# Substitutions in a nanobody designed against a Vibrio thioredoxin domain-containing protein

The starting design was a 125-residue nanobody (VHH), modelled with its CDR loops against the strands and helices of a thioredoxin domain-containing protein from Vibrio. The target sequence may represent one domain of that protein.

Target sequence: MQSPFIVEITEQNFREALEGSMNTPVLIHFWANAQPESAQILPELQSLAQQYNGAFTLALLNCEDQPALASQCGVQALPTIALF

Starting design: QVQLVESGGGLVQAGGSLRLACIASGRTDRIFAYAWFRQAPGKEREFVAAILVITGIAYYGESVKGRFTISRDNAKNTVYLQMNRLKPEDTAVYFCAAAGGRLFSPSSPEDYDFWGQGTQVTVSS

Numbering is sequential along each chain and follows no antibody scheme. CDR3 ran beside a target strand, with binder R102 and F104 forming backbone hydrogen bonds to target L83 and I81, respectively. F32 of CDR1 also lay against target L83. In CDR2, L52, T55, I57 and Y59 covered a hydrophobic surface that included target L27, I41, L45, L48 and F56.

All structures and binding effects described here were predicted by computation, and none was measured. Each step made one substitution in the binder and was compared with the best design so far.

## Step 1: R102I

R102I in CDR3 was predicted to bind far worse than the starting design. The arginine had hydrogen-bonded to the backbone of target L83 through both its main chain and its side chain. Isoleucine cannot make the side-chain bond, a possible cause, though the variant could not be placed reliably on the target. R102 was kept.

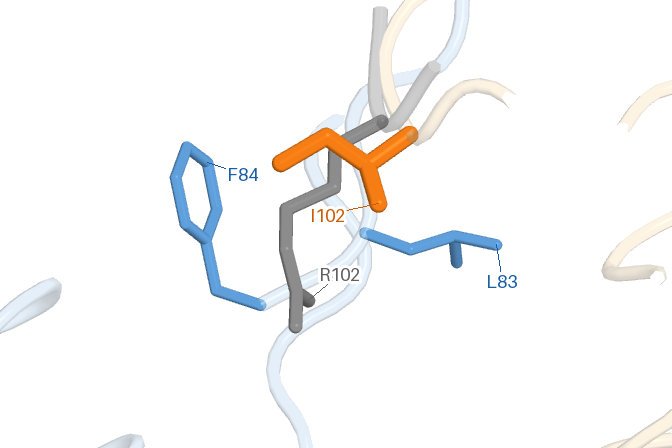
R102I beside target L83 and F84, with the old side chain in gray, the new one in orange and target residues in blue. In every panel, a dashed line is a polar contact in that particular model; the text follows the consensus of the predictions, so the two can differ.

## Step 2: I54R

Predicted affinity was higher with I54R in CDR2. The isoleucine had made no consistent contact, whereas the arginine rested against P25 in a target loop. Elsewhere, binder I57 gained contact with target F56, and binder P106 lost it with target P79. Arginine may suit this spot because its long stem can touch the proline while its charged tip stays in water. The substitution was carried forward.

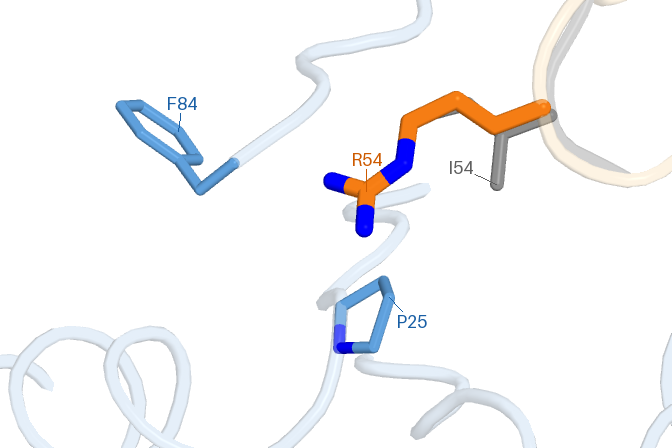
I54R with target P25 and F84.

## Step 3: L103V

L103V in CDR3 was predicted to be tolerated, with about the same affinity. Leucine had reached target G74, T80 and A82, while the shorter valine met only A82. The extra reach therefore seemed to contribute little. With no gain from the change, the best design so far retained L103.

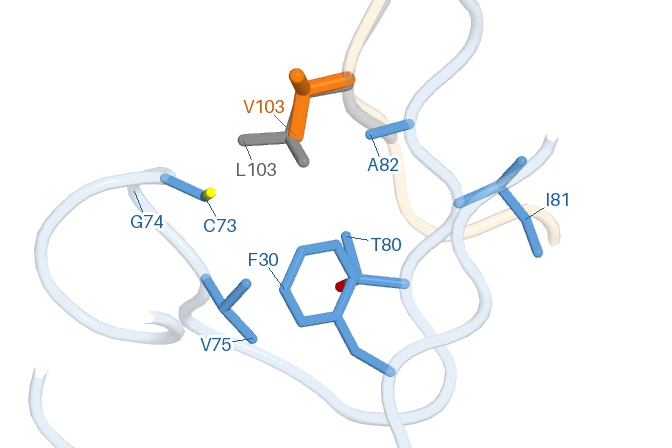
L103V among target residues including G74, T80 and A82.

## Step 4: R102I

Tried again, now alongside R54, R102I was predicted to be severely damaging. Here the arginine lay against target L83 and F84 as well as hydrogen-bonding to the L83 backbone. The isoleucine variant had no dependable binding position, so its contacts could not be compared, and it was dropped.

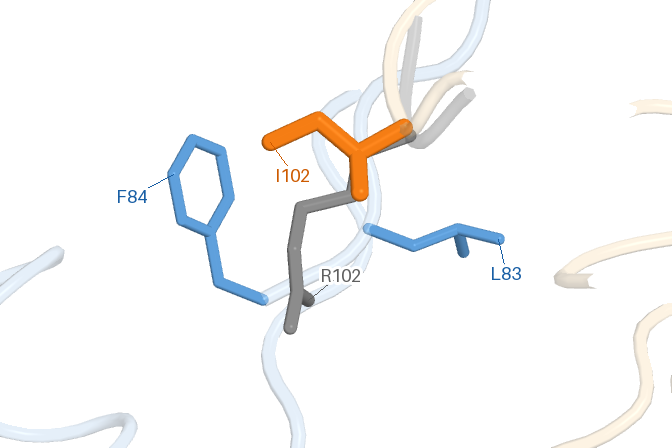
R102I next to target L83 and F84.

## Step 5: P106F

With P106F in CDR3, predicted affinity was far lower. The proline had sat against target I81, and the variant found no convincing fit. Proline restricts the backbone, so its replacement may have loosened the loop, or the phenyl ring may have been too large for the space. P106 stayed.

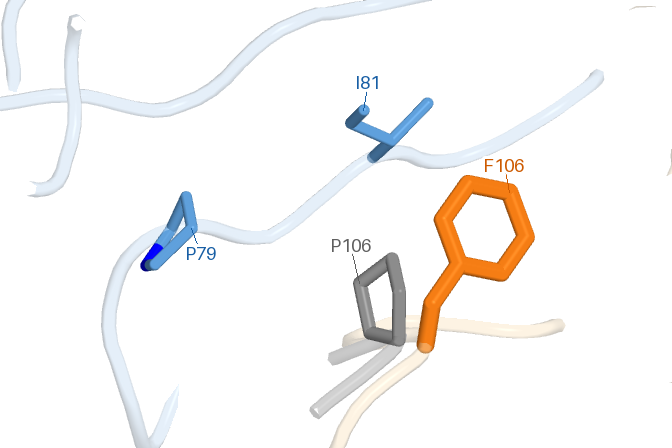
P106F with target P79 and I81.

## Step 6: S105R

The CDR3 substitution S105R was predicted to bind much worse and was discarded. The serine hydroxyl had hydrogen-bonded to the backbone of target P79. How the arginine variant would sit remained uncertain, but such a long side chain would probably struggle to reproduce a bond made at close range.

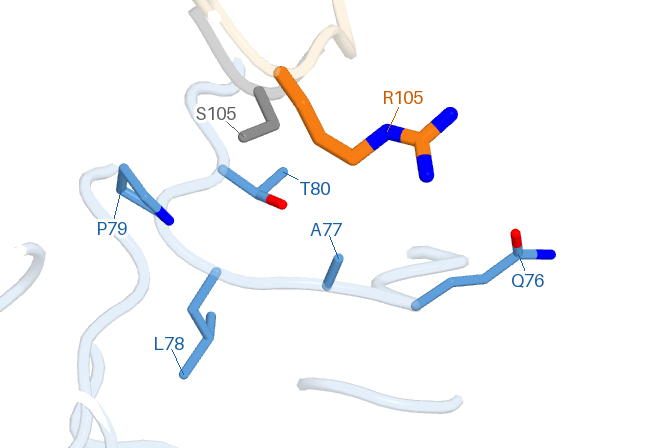
S105R beside the target stretch from Q76 to T80.

## Step 7: T55S

T55S in CDR2 lowered predicted affinity sharply. Threonine had touched target F56 and used its backbone to hydrogen-bond to target Y52. Serine keeps the hydroxyl but lacks the methyl group, which suggests that nonpolar bulk mattered here. No trustworthy complex emerged to confirm this, and the change was not kept.

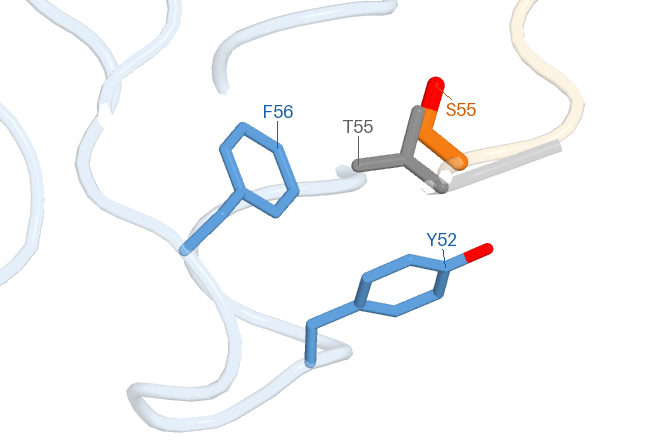
T55S with target Y52 and F56.

## Step 8: F104L

F104L in CDR3 was predicted to be highly damaging. Phenylalanine had covered target I81 and L83 while pairing its backbone with that of I81. Leucine is also hydrophobic, yet the variant had no well-defined position on the target. The broad, flat ring may have been needed to seat the loop on the strand, and F104 remained.

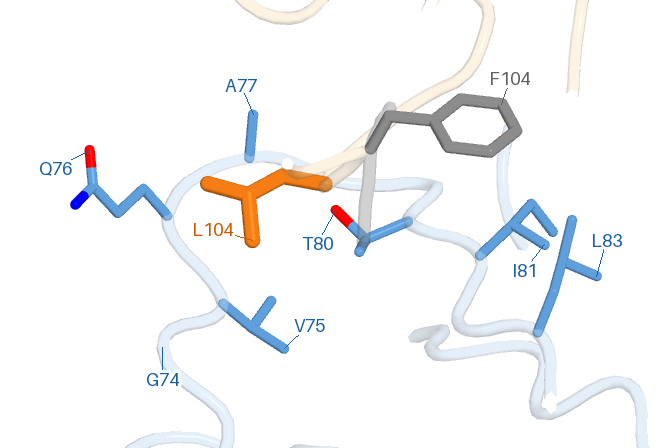
F104L laid onto the earlier design's pose, near target residues including T80, I81 and L83.

## Step 9: Y59S

Predicted binding was far worse after Y59S in CDR2. The tyrosine had spanned target I41, in a helix, and target I81, in a strand. Serine is presumably too small and polar to cover these isoleucines, although the modelled complex was too uncertain to show it. Y59 was retained.

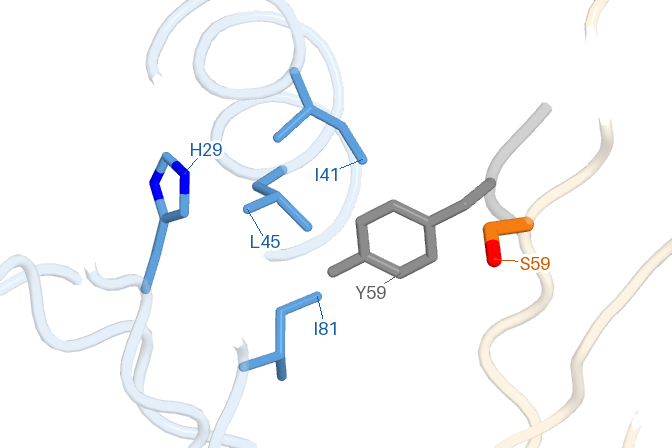
Y59S with target H29, I41, L45 and I81.

## Step 10: L52R

L52R in CDR2 gave a much lower predicted affinity and was set aside. In the best design so far, the leucine nestled against target L27 and L83, both strand residues. The variant could not be positioned with any certainty. Burying a charge between two leucines is costly, which offers a likely explanation.

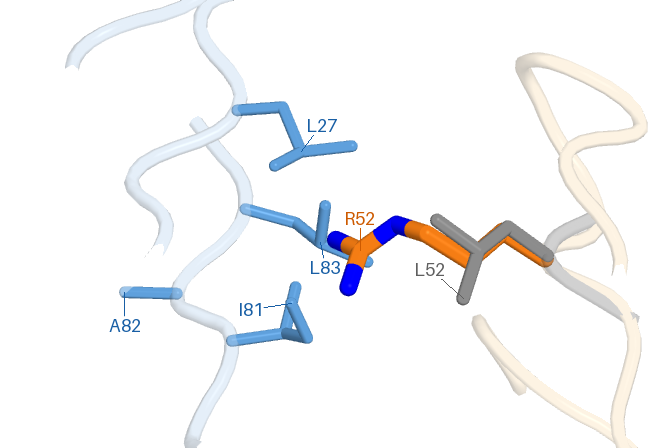
L52R laid onto the earlier design's pose, with target L27, I81, A82 and L83.

## Step 11: S108R

S108R in CDR3 left predicted affinity essentially unchanged. Serine had only grazed target A77, and arginine brushed target Q76 and A77 just as lightly. The position appeared to lie at the rim of the interface, with room for a large side chain but little for it to grip. The design kept S108.

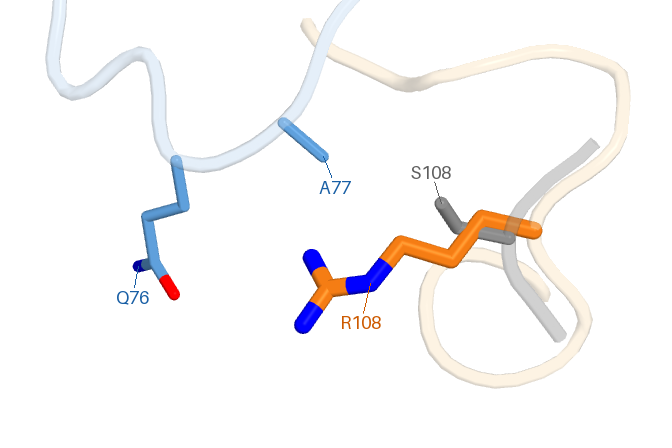
S108R near target Q76 and A77.

## Step 12: R54E

The charge reversal R54E in CDR2 was predicted to be tolerated, with no clear gain or loss. Glutamate leaned on target P25 as arginine had, although binder R102 lost contact with target F84. The sign of the charge thus seemed unimportant here. R54 stayed in place.

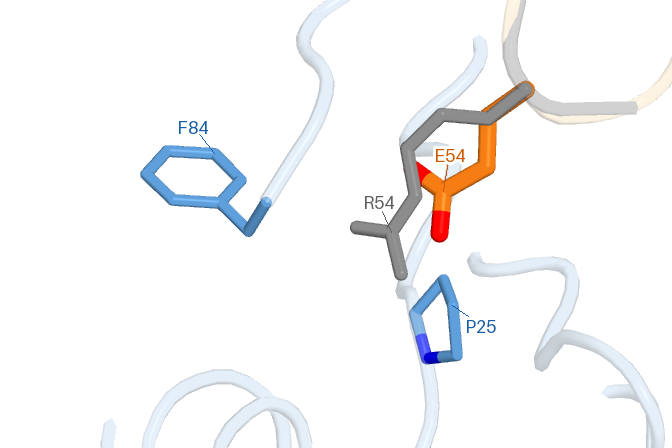
R54E with target P25 and F84.

## Step 13: T55L

T55L in CDR2 was predicted to be advantageous. Leucine preserved the backbone hydrogen bond to target Y52 and the contact with target F56, and also reached target P25 and L27. Nearby, binder L52 traded target L27 for I81, and binder Y59 lost its contact with target I81.

The predicted order at this position was serine, then threonine, then leucine, consistent with a hydrophobic patch that rewards fuller nonpolar coverage. T55L joined I54R in the best design so far.

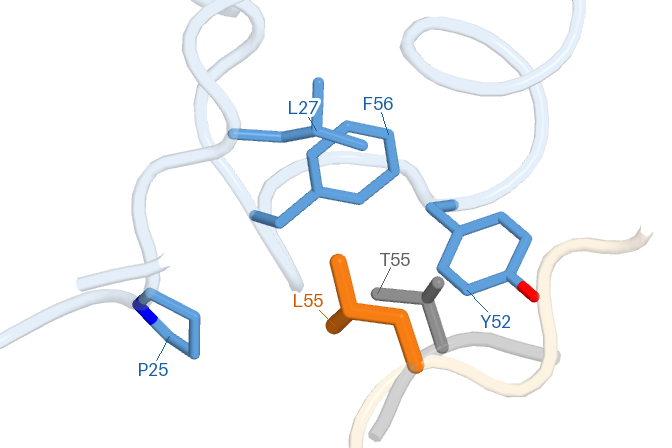
T55L among target P25, L27, Y52 and F56.

## Step 14: L103W

With L103W in CDR3, the design was predicted to bind far worse. Leucine had contacted target T80 and A82, whereas tryptophan met target F30, C73, A82 and F84. These wider contacts do not explain the loss by themselves. Since valine had been tolerated, the bulky ring may have strained the fit against the strand. L103 was kept.

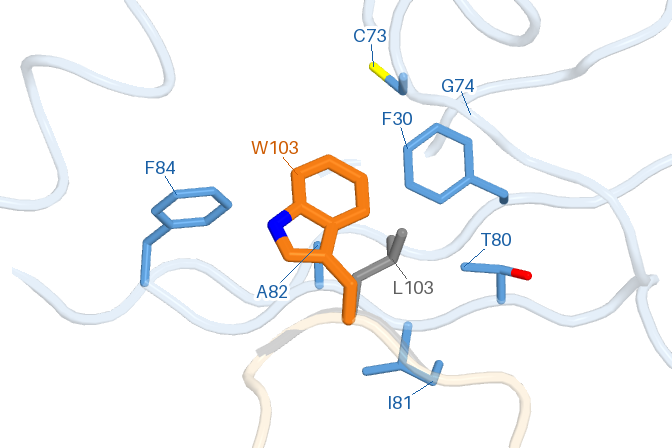
L103W among target residues including F30, C73, T80, A82 and F84.

## Step 15: R102I

In the design carrying R54 and L55, R102I again made predicted affinity far lower and was rejected. This time the complex could be interpreted. Isoleucine kept the backbone pairing with target L83 but lost the side-chain hydrogen bond and the packing against target L83 and F84. Binder L52 and F104 also lost target L83, and binder L55 lost target L27, although binder Y59 regained target I81. The arginine side chain may therefore help hold both CDR2 and CDR3 against the target.

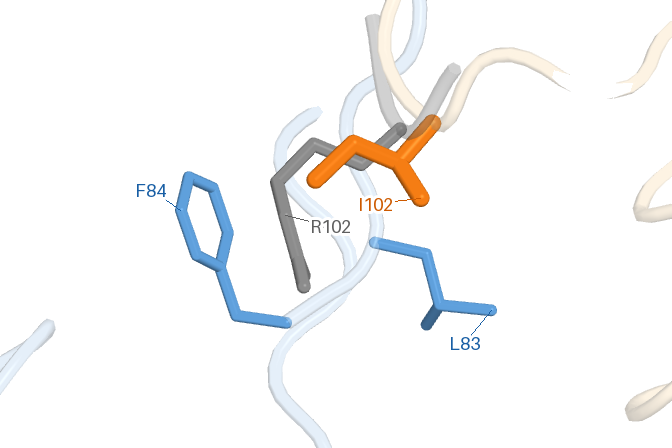
R102I with target L83 and F84.

## Step 16: F32V

F32V in CDR1 was predicted to bind worse. Valine still touched target L83, as phenylalanine had, but binder R102 lost its side-chain hydrogen bond to that residue and binder F104 no longer lay against it. The ring may have braced these CDR3 residues. F32 remained.

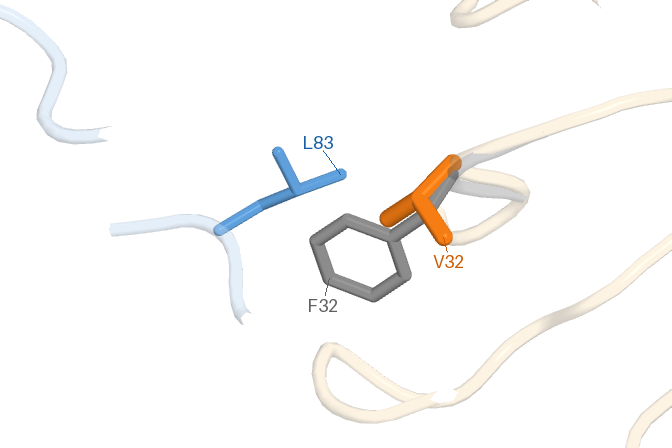
F32V beside target L83.

## Step 17: R54L

Predicted affinity fell steeply with R54L in CDR2, so R54 was retained. The arginine by now only skimmed target P25, and leucine made fuller contact with it. Binder L52 lost target I81 while binder Y59 regained it. These shifts do not readily account for so large a drop. Together with the results for isoleucine and glutamate, it suggests a preference for a charged or polar side chain here.

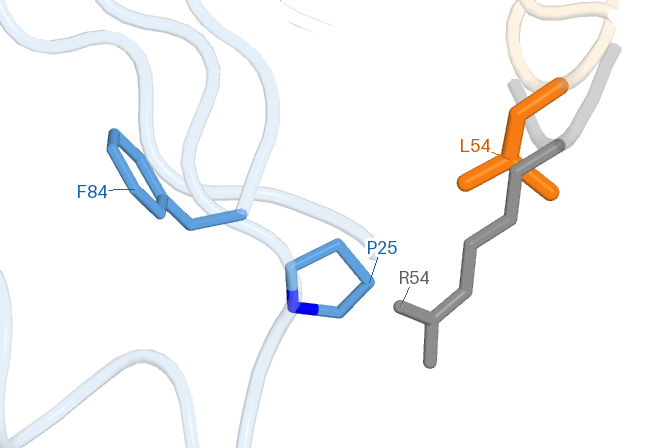
R54L near target P25 and F84.

## Step 18: Y59M

Y59M in CDR2 was predicted to be strongly damaging and was not adopted. Tyrosine had rested on target I41 in this design, and the methionine variant settled into no reliable arrangement. Since both serine and a flexible hydrophobic residue fared badly, the rigid ring, or perhaps its hydroxyl, appeared to matter.

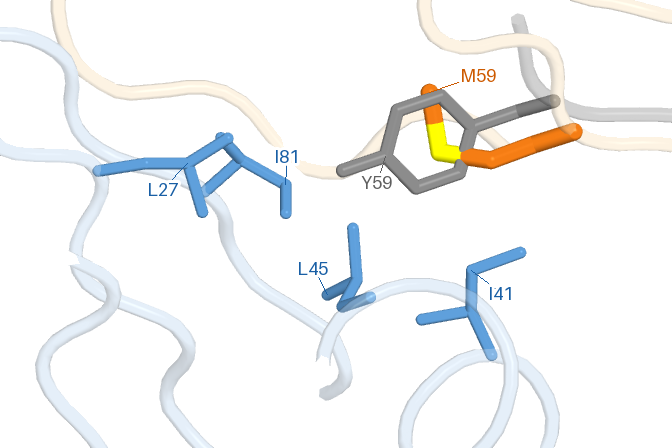
Y59M with target L27, I41, L45 and I81.

## Step 19: S107Y

S107Y in CDR3 was predicted to bind better and was carried forward. Serine had made no lasting contact, whereas tyrosine lay against P79 in a target loop. Aromatic rings often stack favorably on proline, and this added packing probably accounted for the gain.

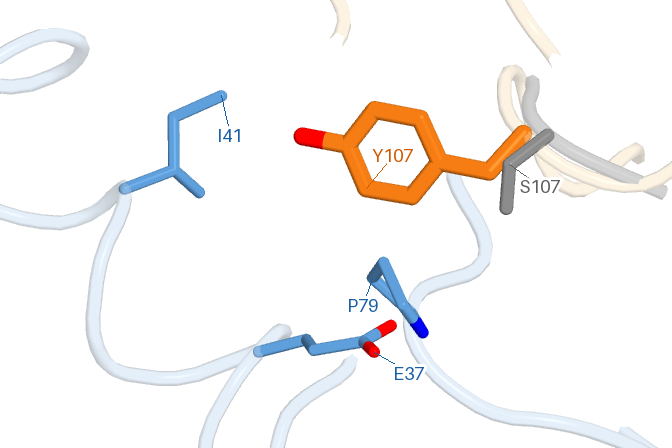
S107Y with target E37, I41 and P79.

## The design with I54R, T55L and S107Y

The best design overall carried I54R, T55L and S107Y, and its predicted affinity was far higher than that of the start.

Final design: QVQLVESGGGLVQAGGSLRLACIASGRTDRIFAYAWFRQAPGKEREFVAAILVRLGIAYYGESVKGRFTISRDNAKNTVYLQMNRLKPEDTAVYFCAAAGGRLFSPYSPEDYDFWGQGTQVTVSS

Its interface was modelled with confidence and preserved the backbone pairing between CDR3 and the target strand. It also showed a salt bridge from binder framework residue K65 to target E44, which was not traced to any one substitution.

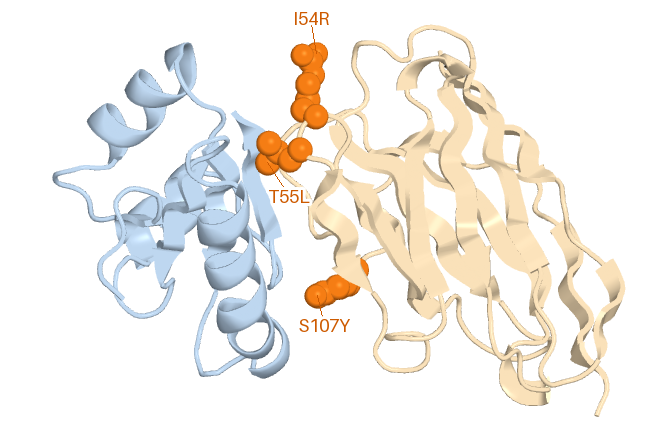
The whole final complex, with the target in pale blue, the binder in pale orange and the side chains that differ from the start as orange spheres.

## What this target wants from a binder

The predictions favored a CDR3 paired along target I81 to L83. That meant arginine at binder position 102 and serine at 105 for hydrogen bonds to the target backbone, phenylalanine at 104 and proline at 106 for packing, and a modest aliphatic residue, leucine or valine, at 103. Tyrosine at 107 extended the interface over target P79, and phenylalanine at 32 appeared to support the loop.

In CDR2, they favored leucines at 52 and 55 against the target's hydrophobic surface, tyrosine at 59 against target I41, and a charged residue of either sign at 54. Binder I57 also contacted that surface but was never varied.

The changes to avoid, by these predictions, were shrinking binder residues 32, 55, 59 or 104, adding bulk at 103, 105 or 106, and placing arginine at 52, isoleucine at 102 or an aliphatic residue at 54. Extra contact alone did not ensure better predicted binding, as L103W and R54L showed.